# Interface edits in a minibinder against a Methylosinus DUF2059 protein

A methionine lying against both helices of the starting binder marks the site on the target, a DUF2059 domain-containing protein from Methylosinus. The structures and the effect of each edit are inferred by computation, not measured.

Target sequence: MRAFHREDCMRLFFASFAVLLTLCGAPARADDRGERIAVAKELLVAMHMTDTAKQMLPALMEQIKSLLGTQNPKLEKDLAEISRRMQTKFIASLDELTDQMAAIYADNFSVAELRDVLSFYKSPTGSKLAVKMGQLAKSGMEIGKAWGVRVGESLQTDLKSELRKRGYSI

Starting 69-residue binder: MKKEEGEKIFKKLEKAMYKTLDETINDEKKNPSPFPIFIMKMMVKSLLRAAKILIDAIVKADEEKEAAQ

That methionine, target Met56, belongs to a hydrophobic stripe that continues through Leu60, Ile64 and Leu68. Each mutant is made from, and compared with, the template, meaning the best design so far. Edited residues always belong to the binder.

(1) M1H/M43F replaces the N-terminal Met1, which touches target Gln71, and Met43 in helix 2, which lies against target Met56, Leu60 and Phe90. The mutant ranks far lower than the starting design. No reliable pose emerges. A rigid ring may fit poorly at position 43, but the edits are not separated.

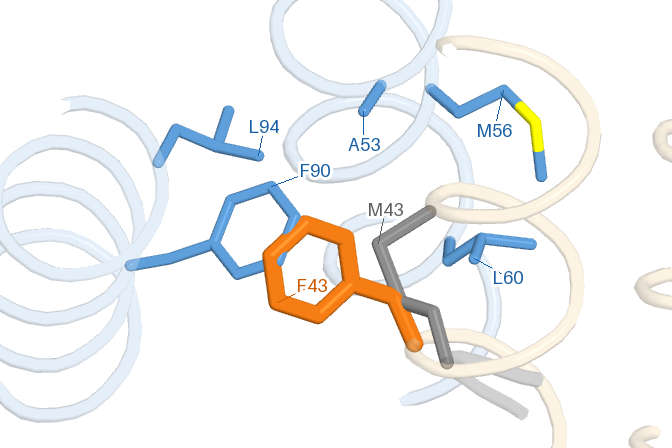
M43F overlaid on the earlier pose, with the old side chain gray, the new one orange and target residues, including Met56, Leu60 and Phe90, blue. Each close-up shows one of several predicted models, with close polar atoms joined by dashes; the text counts only contacts that most of the models share.

(2) E28W/S33V alters the loop between the helices, where Glu28 forms a salt bridge with target Lys132 and Ser33 grazes target Met47, His48 and Gly134. The pair is predicted to be severely damaging. The binder cannot be placed confidently, and the loss of either polar side chain could be responsible.

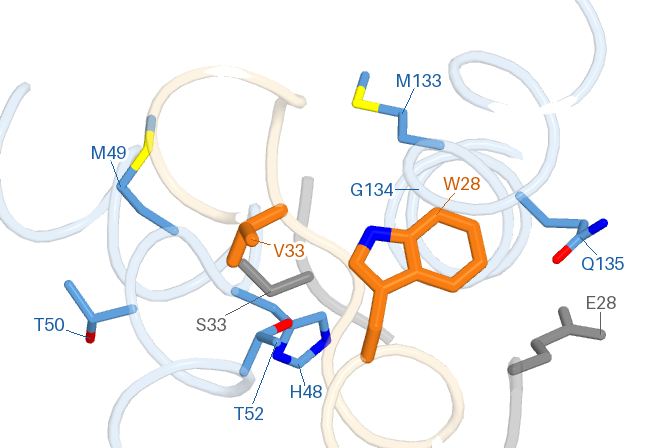
S33V and E28W overlaid on the earlier pose, near target His48, Met133 and Gly134.

(3) I25M/L47I changes Ile25 in helix 1, which contacts target Lys138, and Leu47 in helix 2, which contacts target Leu60 and Met61. It scores below the template. Met25 only brushes target Thr52, and Ile47 keeps Leu60 alone, so thinner packing at either position may explain the drop.

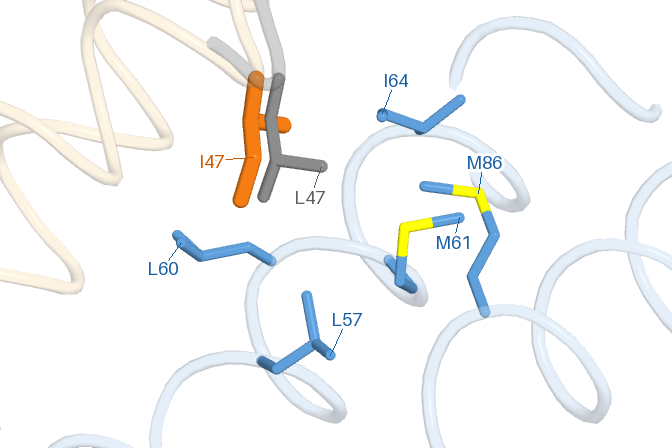
L47I beside target Leu57, Leu60 and Met61.

(4) T24F/A51L enlarges Thr24 in helix 1, which rests on target Met56, and Ala51 in helix 2, which has no stable contact. This mutant ranks higher and becomes the template. Phe24 spreads over target Gln55, Met56 and Ala59, while Leu51 reaches target Ile64. Added hydrophobic burial at one or both positions probably outweighs the lost hydrogen bond between binder Thr20 and target Gln63.

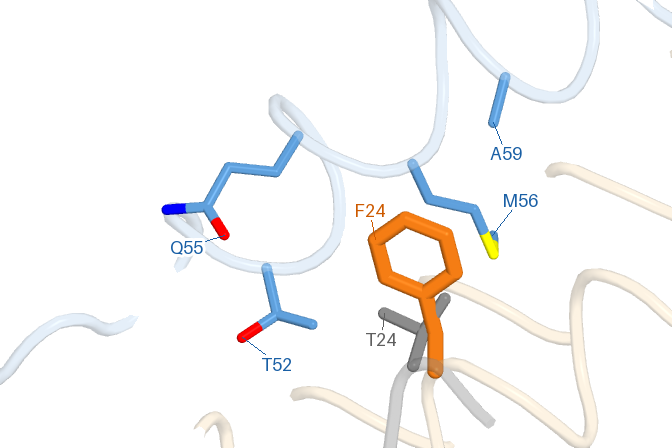
T24F beside target Gln55, Met56 and Ala59.

(5) I9L/P36D edits Ile9 in helix 1, next to target Leu68, and Pro36 early in helix 2, next to target Met49. The combination is predicted to be advantageous and is carried forward. Leu9 touches target Leu67, Leu68 and Gln71. Asp36 hydrogen-bonds to the side chain of target Thr52 and the backbone of Thr52 and Ala53. A carboxylate suits the free backbone amides near the start of a helix, although Leu9 may share the credit.

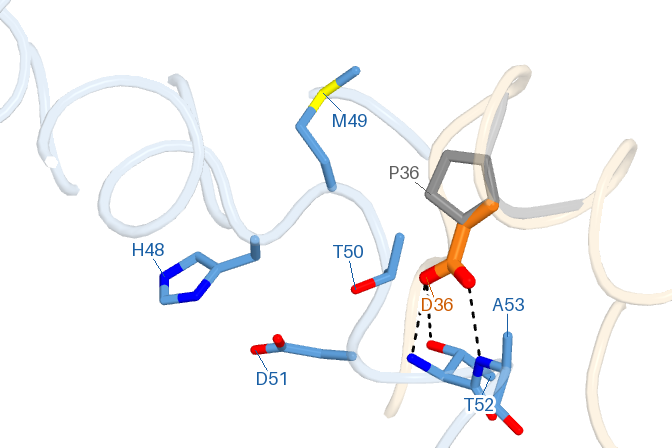
P36D near target Met49, Thr52 and Ala53, with the old binder overlaid on the new pose.

(6) M17W/F24W places tryptophans in helix 1, where Met17 meets target Leu60 and Ile64 and Phe24 covers target Thr52, Gln55, Met56 and Ala59. The mutant ranks about level with the template, which is retained. Trp17 gains a hydrogen bond to the backbone of target Leu60, but Trp24 loses Ala59, and gains and losses may cancel.

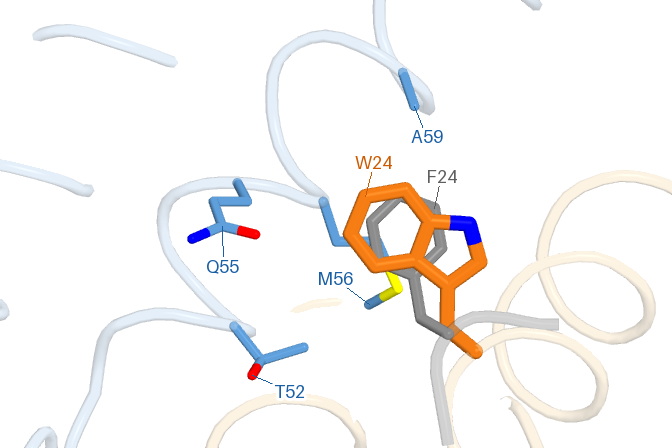
F24W beside target Thr52, Gln55, Met56 and Ala59.

(7) I39S/A50G shrinks two helix 2 residues: Ile39, which sits against target Ala53 and Leu97, and Ala50, which lacks a lasting contact. The result ranks lower. Ser39 only skims the patch that isoleucine fills. Lost hydrophobic packing is a likely cause, and glycine may also destabilize the helix.

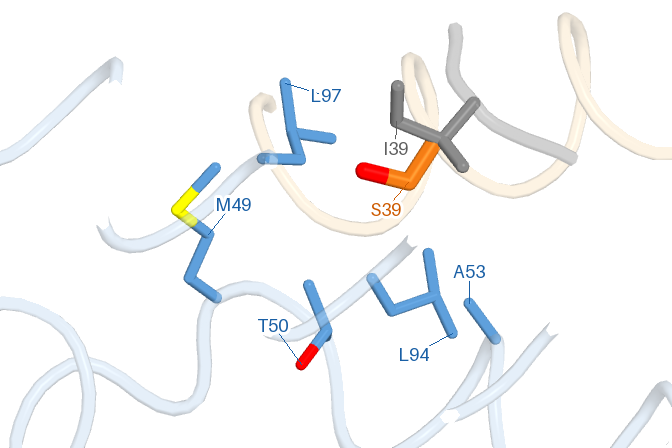
I39S near target Ala53, Leu94 and Leu97.

(8) L47Y/L51Y exchanges the helix 2 leucines that touch target Leu60 and Ile64, respectively. The edits are predicted to be tolerated, but are not kept. Tyr47 trades Leu60 for target Leu57, Met61, Met86 and Phe90 and hydrogen-bonds to the Met86 backbone. Tyr51 adds target Leu68, Leu79 and Met86. There appears to be room for rings here, though the wider contact brings no gain.

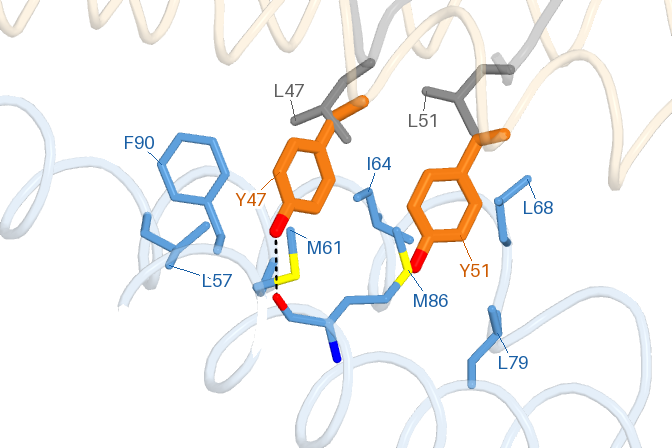
L47Y and L51Y among target Met61, Ile64, Met86 and Phe90.

(9) M1R/M43L changes Met1, now only loosely touching target Gln71, and Met43, which lies among target Ala53, Met56, Leu57, Leu60 and Phe90. It scores about the same, and the template stands. Arg1 makes no stable contact. Leu43 preserves Leu57, Leu60 and Phe90, apparently enough to stand in for methionine.

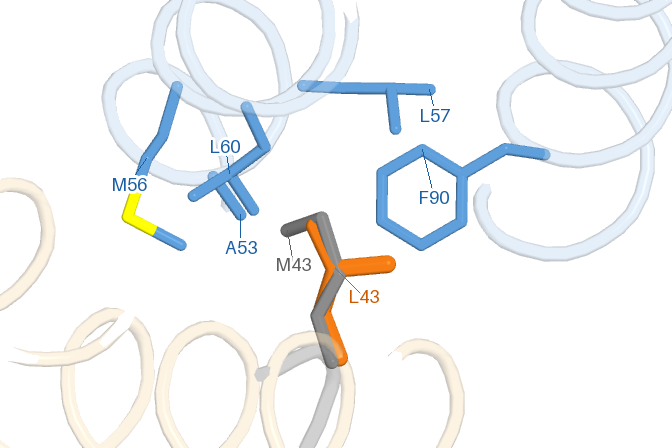
M43L among target Leu57, Leu60 and Phe90.

(10) F24M/F35Y replaces Phe24, over the target's Met56 patch, and Phe35 in helix 2, against target Met49, Leu97 and Met101. This mutant scores far below the template. Met24 loses target Thr52 and Ala59, and binder Asp36 loses its hydrogen bond to the Thr52 side chain. Tyr35 keeps its neighbors and adds target Thr50. Either the missing ring or a hydroxyl in nonpolar surroundings could be costly.

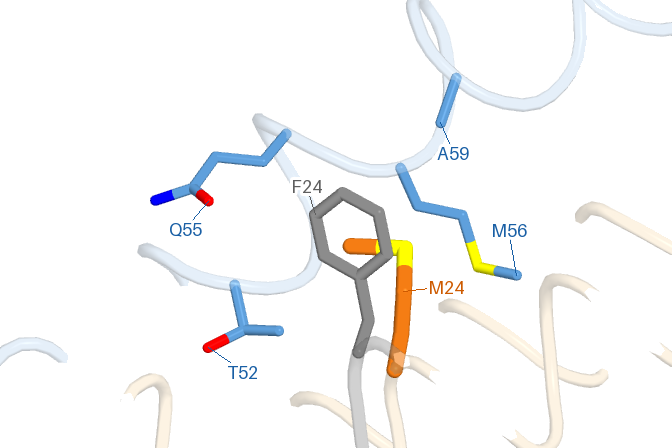
F24M beside target Thr52, Gln55, Met56 and Ala59.

(11) L21I/E64D makes conservative changes at Leu21 in helix 1, on target Met56, and Glu64 in helix 2, outside the interface. The ranking hardly moves, and neither edit is adopted. Ile21 still touches Met56 and Asp64 remains unengaged, which fits the neutral result.

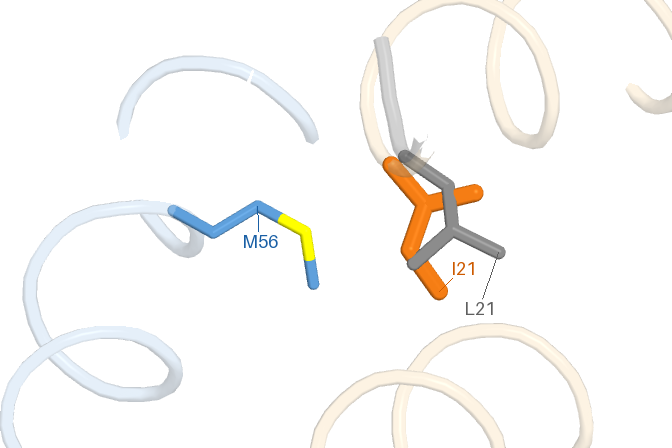
L21I against target Met56.

(12) F24L/A50K swaps the ring covering target Thr52, Gln55, Met56 and Ala59 for leucine and puts a charge at the noncontacting position 50. It is predicted to be strongly damaging. Leu24 reaches only Met56, and Lys50 finds no partner. Together with mutants 6 and 10, this suggests that the template needs a broad aromatic face at position 24, although each carries a second edit.

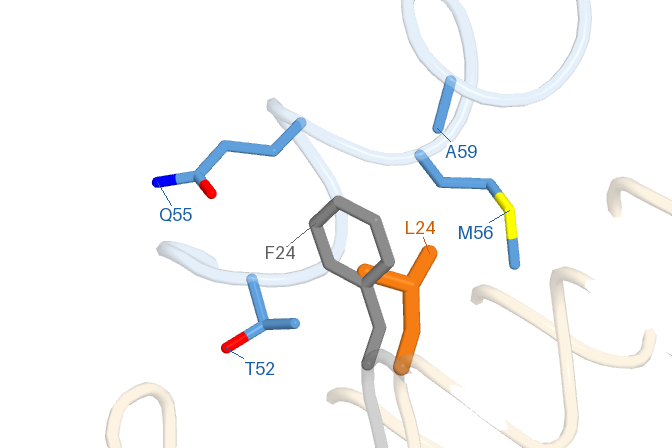
F24L beside target Thr52, Gln55, Met56 and Ala59.

(13) M1N/L13Y alters Met1, which grazes target Gln71, and Leu13 in helix 1, which contacts target Ile64, Leu67 and Leu68. The mutant ranks alongside the template without replacing it. Asn1 has no lasting contact, and Tyr13 lies on target Gln63 and Leu67. New hydrogen bonds from binder Ala16 and Thr20 to Gln63 may offset the lost packing.

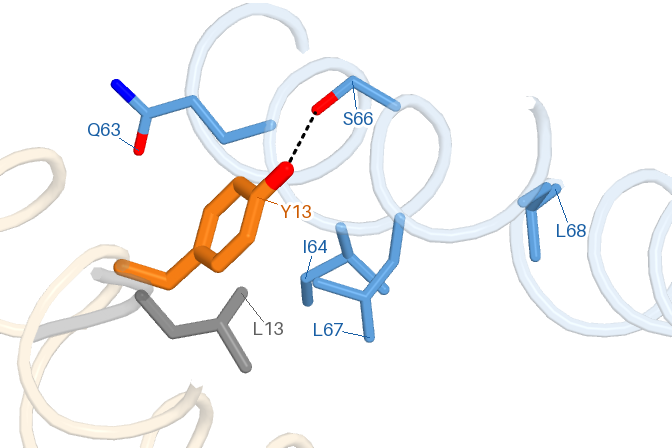
L13Y near target Gln63, Ile64, Leu67 and Leu68.

(14) S46N/L47F edits neighbors in helix 2, of which Ser46 has no stable contact and Leu47 touches target Leu60. Both are predicted to be tolerated, leaving the template unchanged. Asn46 stays free, while Phe47 adds target Leu57, Met61 and Met86. As with tyrosine, a ring seems to fit here without being needed.

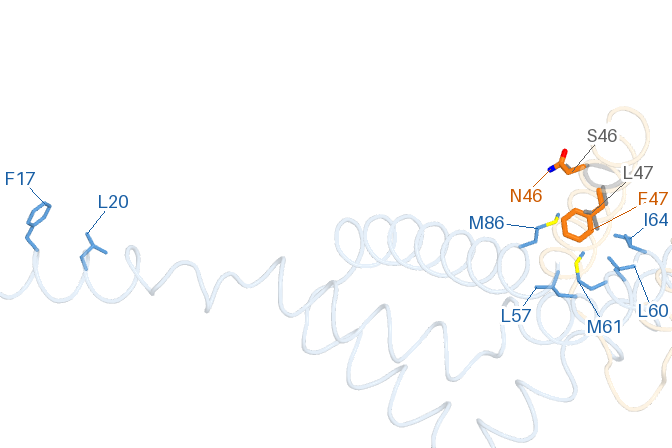
L47F and S46N near target Leu57, Leu60, Met61 and Met86.

(15) S46V/L54F changes the unengaged Ser46 and, farther along helix 2, Leu54, which brushes target Leu68. It scores on a par with the template and is set aside. Phe54 settles against target Leu68 and Leu75, and Val46 just reaches target Phe90. These contacts may be too peripheral to matter.

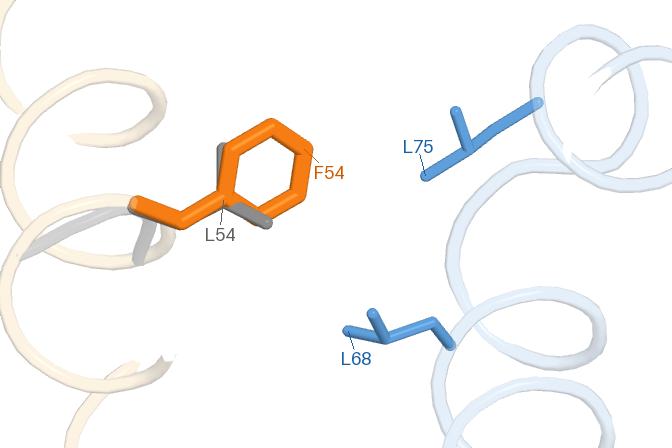
L54F near target Leu68 and Leu75, with the old binder overlaid on the new pose.

(16) L21M/K30A replaces Leu21, on target Met56, and the loop residue Lys30, on target Thr52. The rank is essentially unchanged, so the template stays. Met21 maintains the Met56 contact, while Ala30 scarcely reaches Thr52, suggesting that the lysine contributes little.

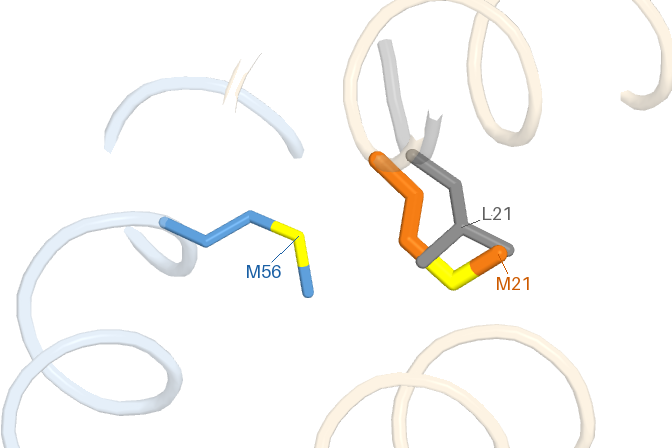
L21M against target Met56.

(17) N26Q/L54F lengthens Asn26 in helix 1, which hydrogen-bonds to target Lys138, and again replaces Leu54 at the edge of target Leu68. The pair is predicted to be tolerated and is not carried forward. Gln26 keeps the hydrogen bond, presumably because it keeps the amide. Phe54 contacts target Leu68, Leu75 and Ile82, again without evident benefit.

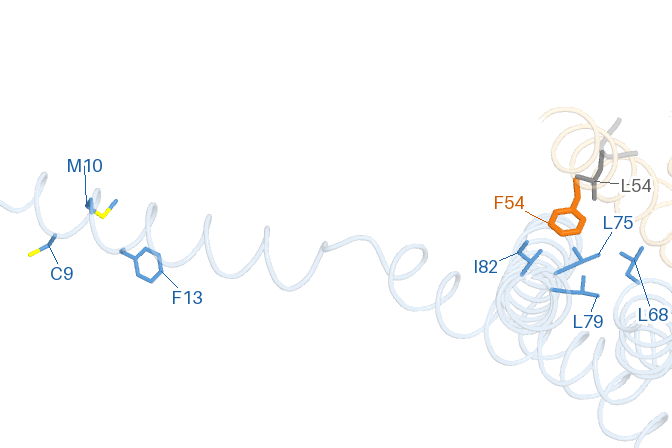
L54F among target Leu68, Leu75 and Ile82.

(18) S33N/M43Q puts amides at Ser33, which skims target Met49 and Gly134, and at Met43, among target Ala53, Met56, Leu57, Leu60 and Phe90. The mutant scores above the template and replaces it. Asn33 hydrogen-bonds to the backbone of target His48. Gln43 bonds to the backbone of target Ala53 while still packing against Ala53 and Phe90. One or both of these directional bonds probably more than repay the reduced hydrophobic contact.

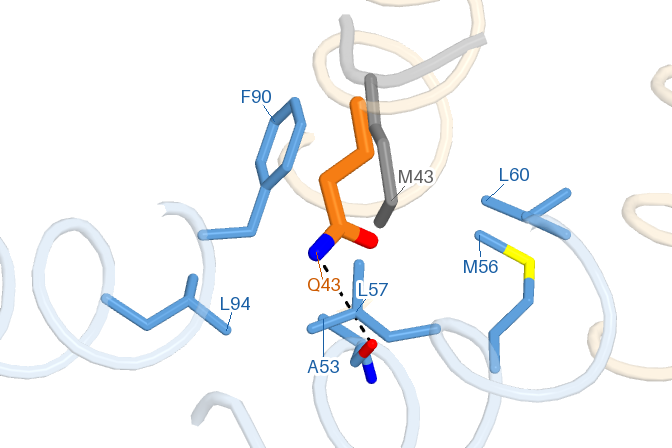
M43Q among target Ala53, Met56, Leu60 and Phe90.

(19) T20I/V44L enlarges Thr20 in helix 1 and Val44 in helix 2, both in contact with target Leu60. It ranks about equal to the template and is not kept. Ile20 extends across target Met56, Ala59, Leu60 and Gln63, whereas Leu44 loses steady contact, so the effects may balance.

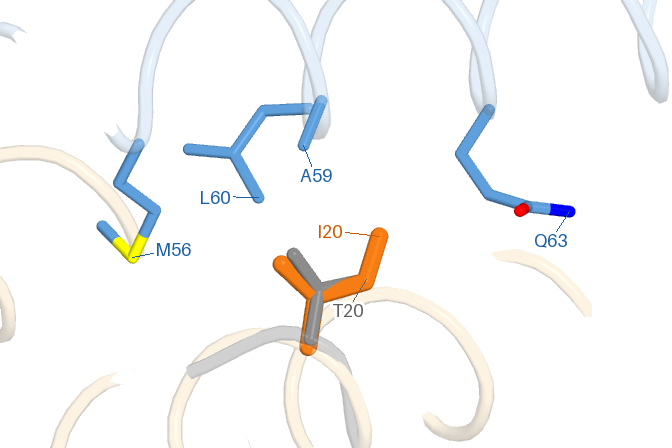
T20I beside target Met56, Ala59, Leu60 and Gln63.

The best design is mutant 18, which carries I9L/T24F/S33N/P36D/M43Q/A51L. It ranks far higher than the start, and its interface is predicted with confidence.

Final sequence: MKKEEGEKLFKKLEKAMYKTLDEFINDEKKNPNPFDIFIMKMQVKSLLRALKILIDAIVKADEEKEAAQ

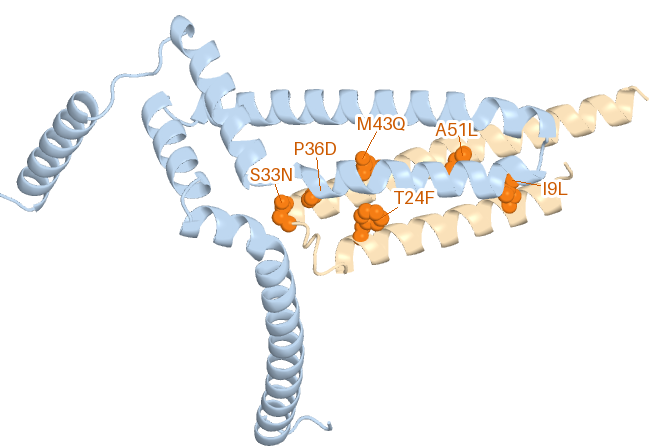
The final complex, with the target pale blue, the binder pale orange and side chains that differ from the start as orange spheres.

The predictions favor a binder that combines hydrophobic coverage with hydrogen bonds to the target backbone, though paired edits leave individual contributions uncertain. Binder position 24 is best aromatic, lying over target Met56 and its neighbors. Leucines at 9, 13, 47 and 51, with Met17, cover the target from Leu60 to Leu68, while binder Phe35 and Ile39 fill the patch around target Leu97. The favored polar residues are Asn33, Asp36 and Gln43, which engage the backbone of target His48, Thr52 and Ala53.

Edits to avoid, judging from the lower-ranked pairs, are chiefly an aliphatic replacement for Phe24, a small polar residue at 39, phenylalanine at 43, the I25M/L47I pair and hydrophobic replacements at loop positions 28 and 33. Larger rings at 47, 51 and 54 are accommodated but offer no predicted advantage.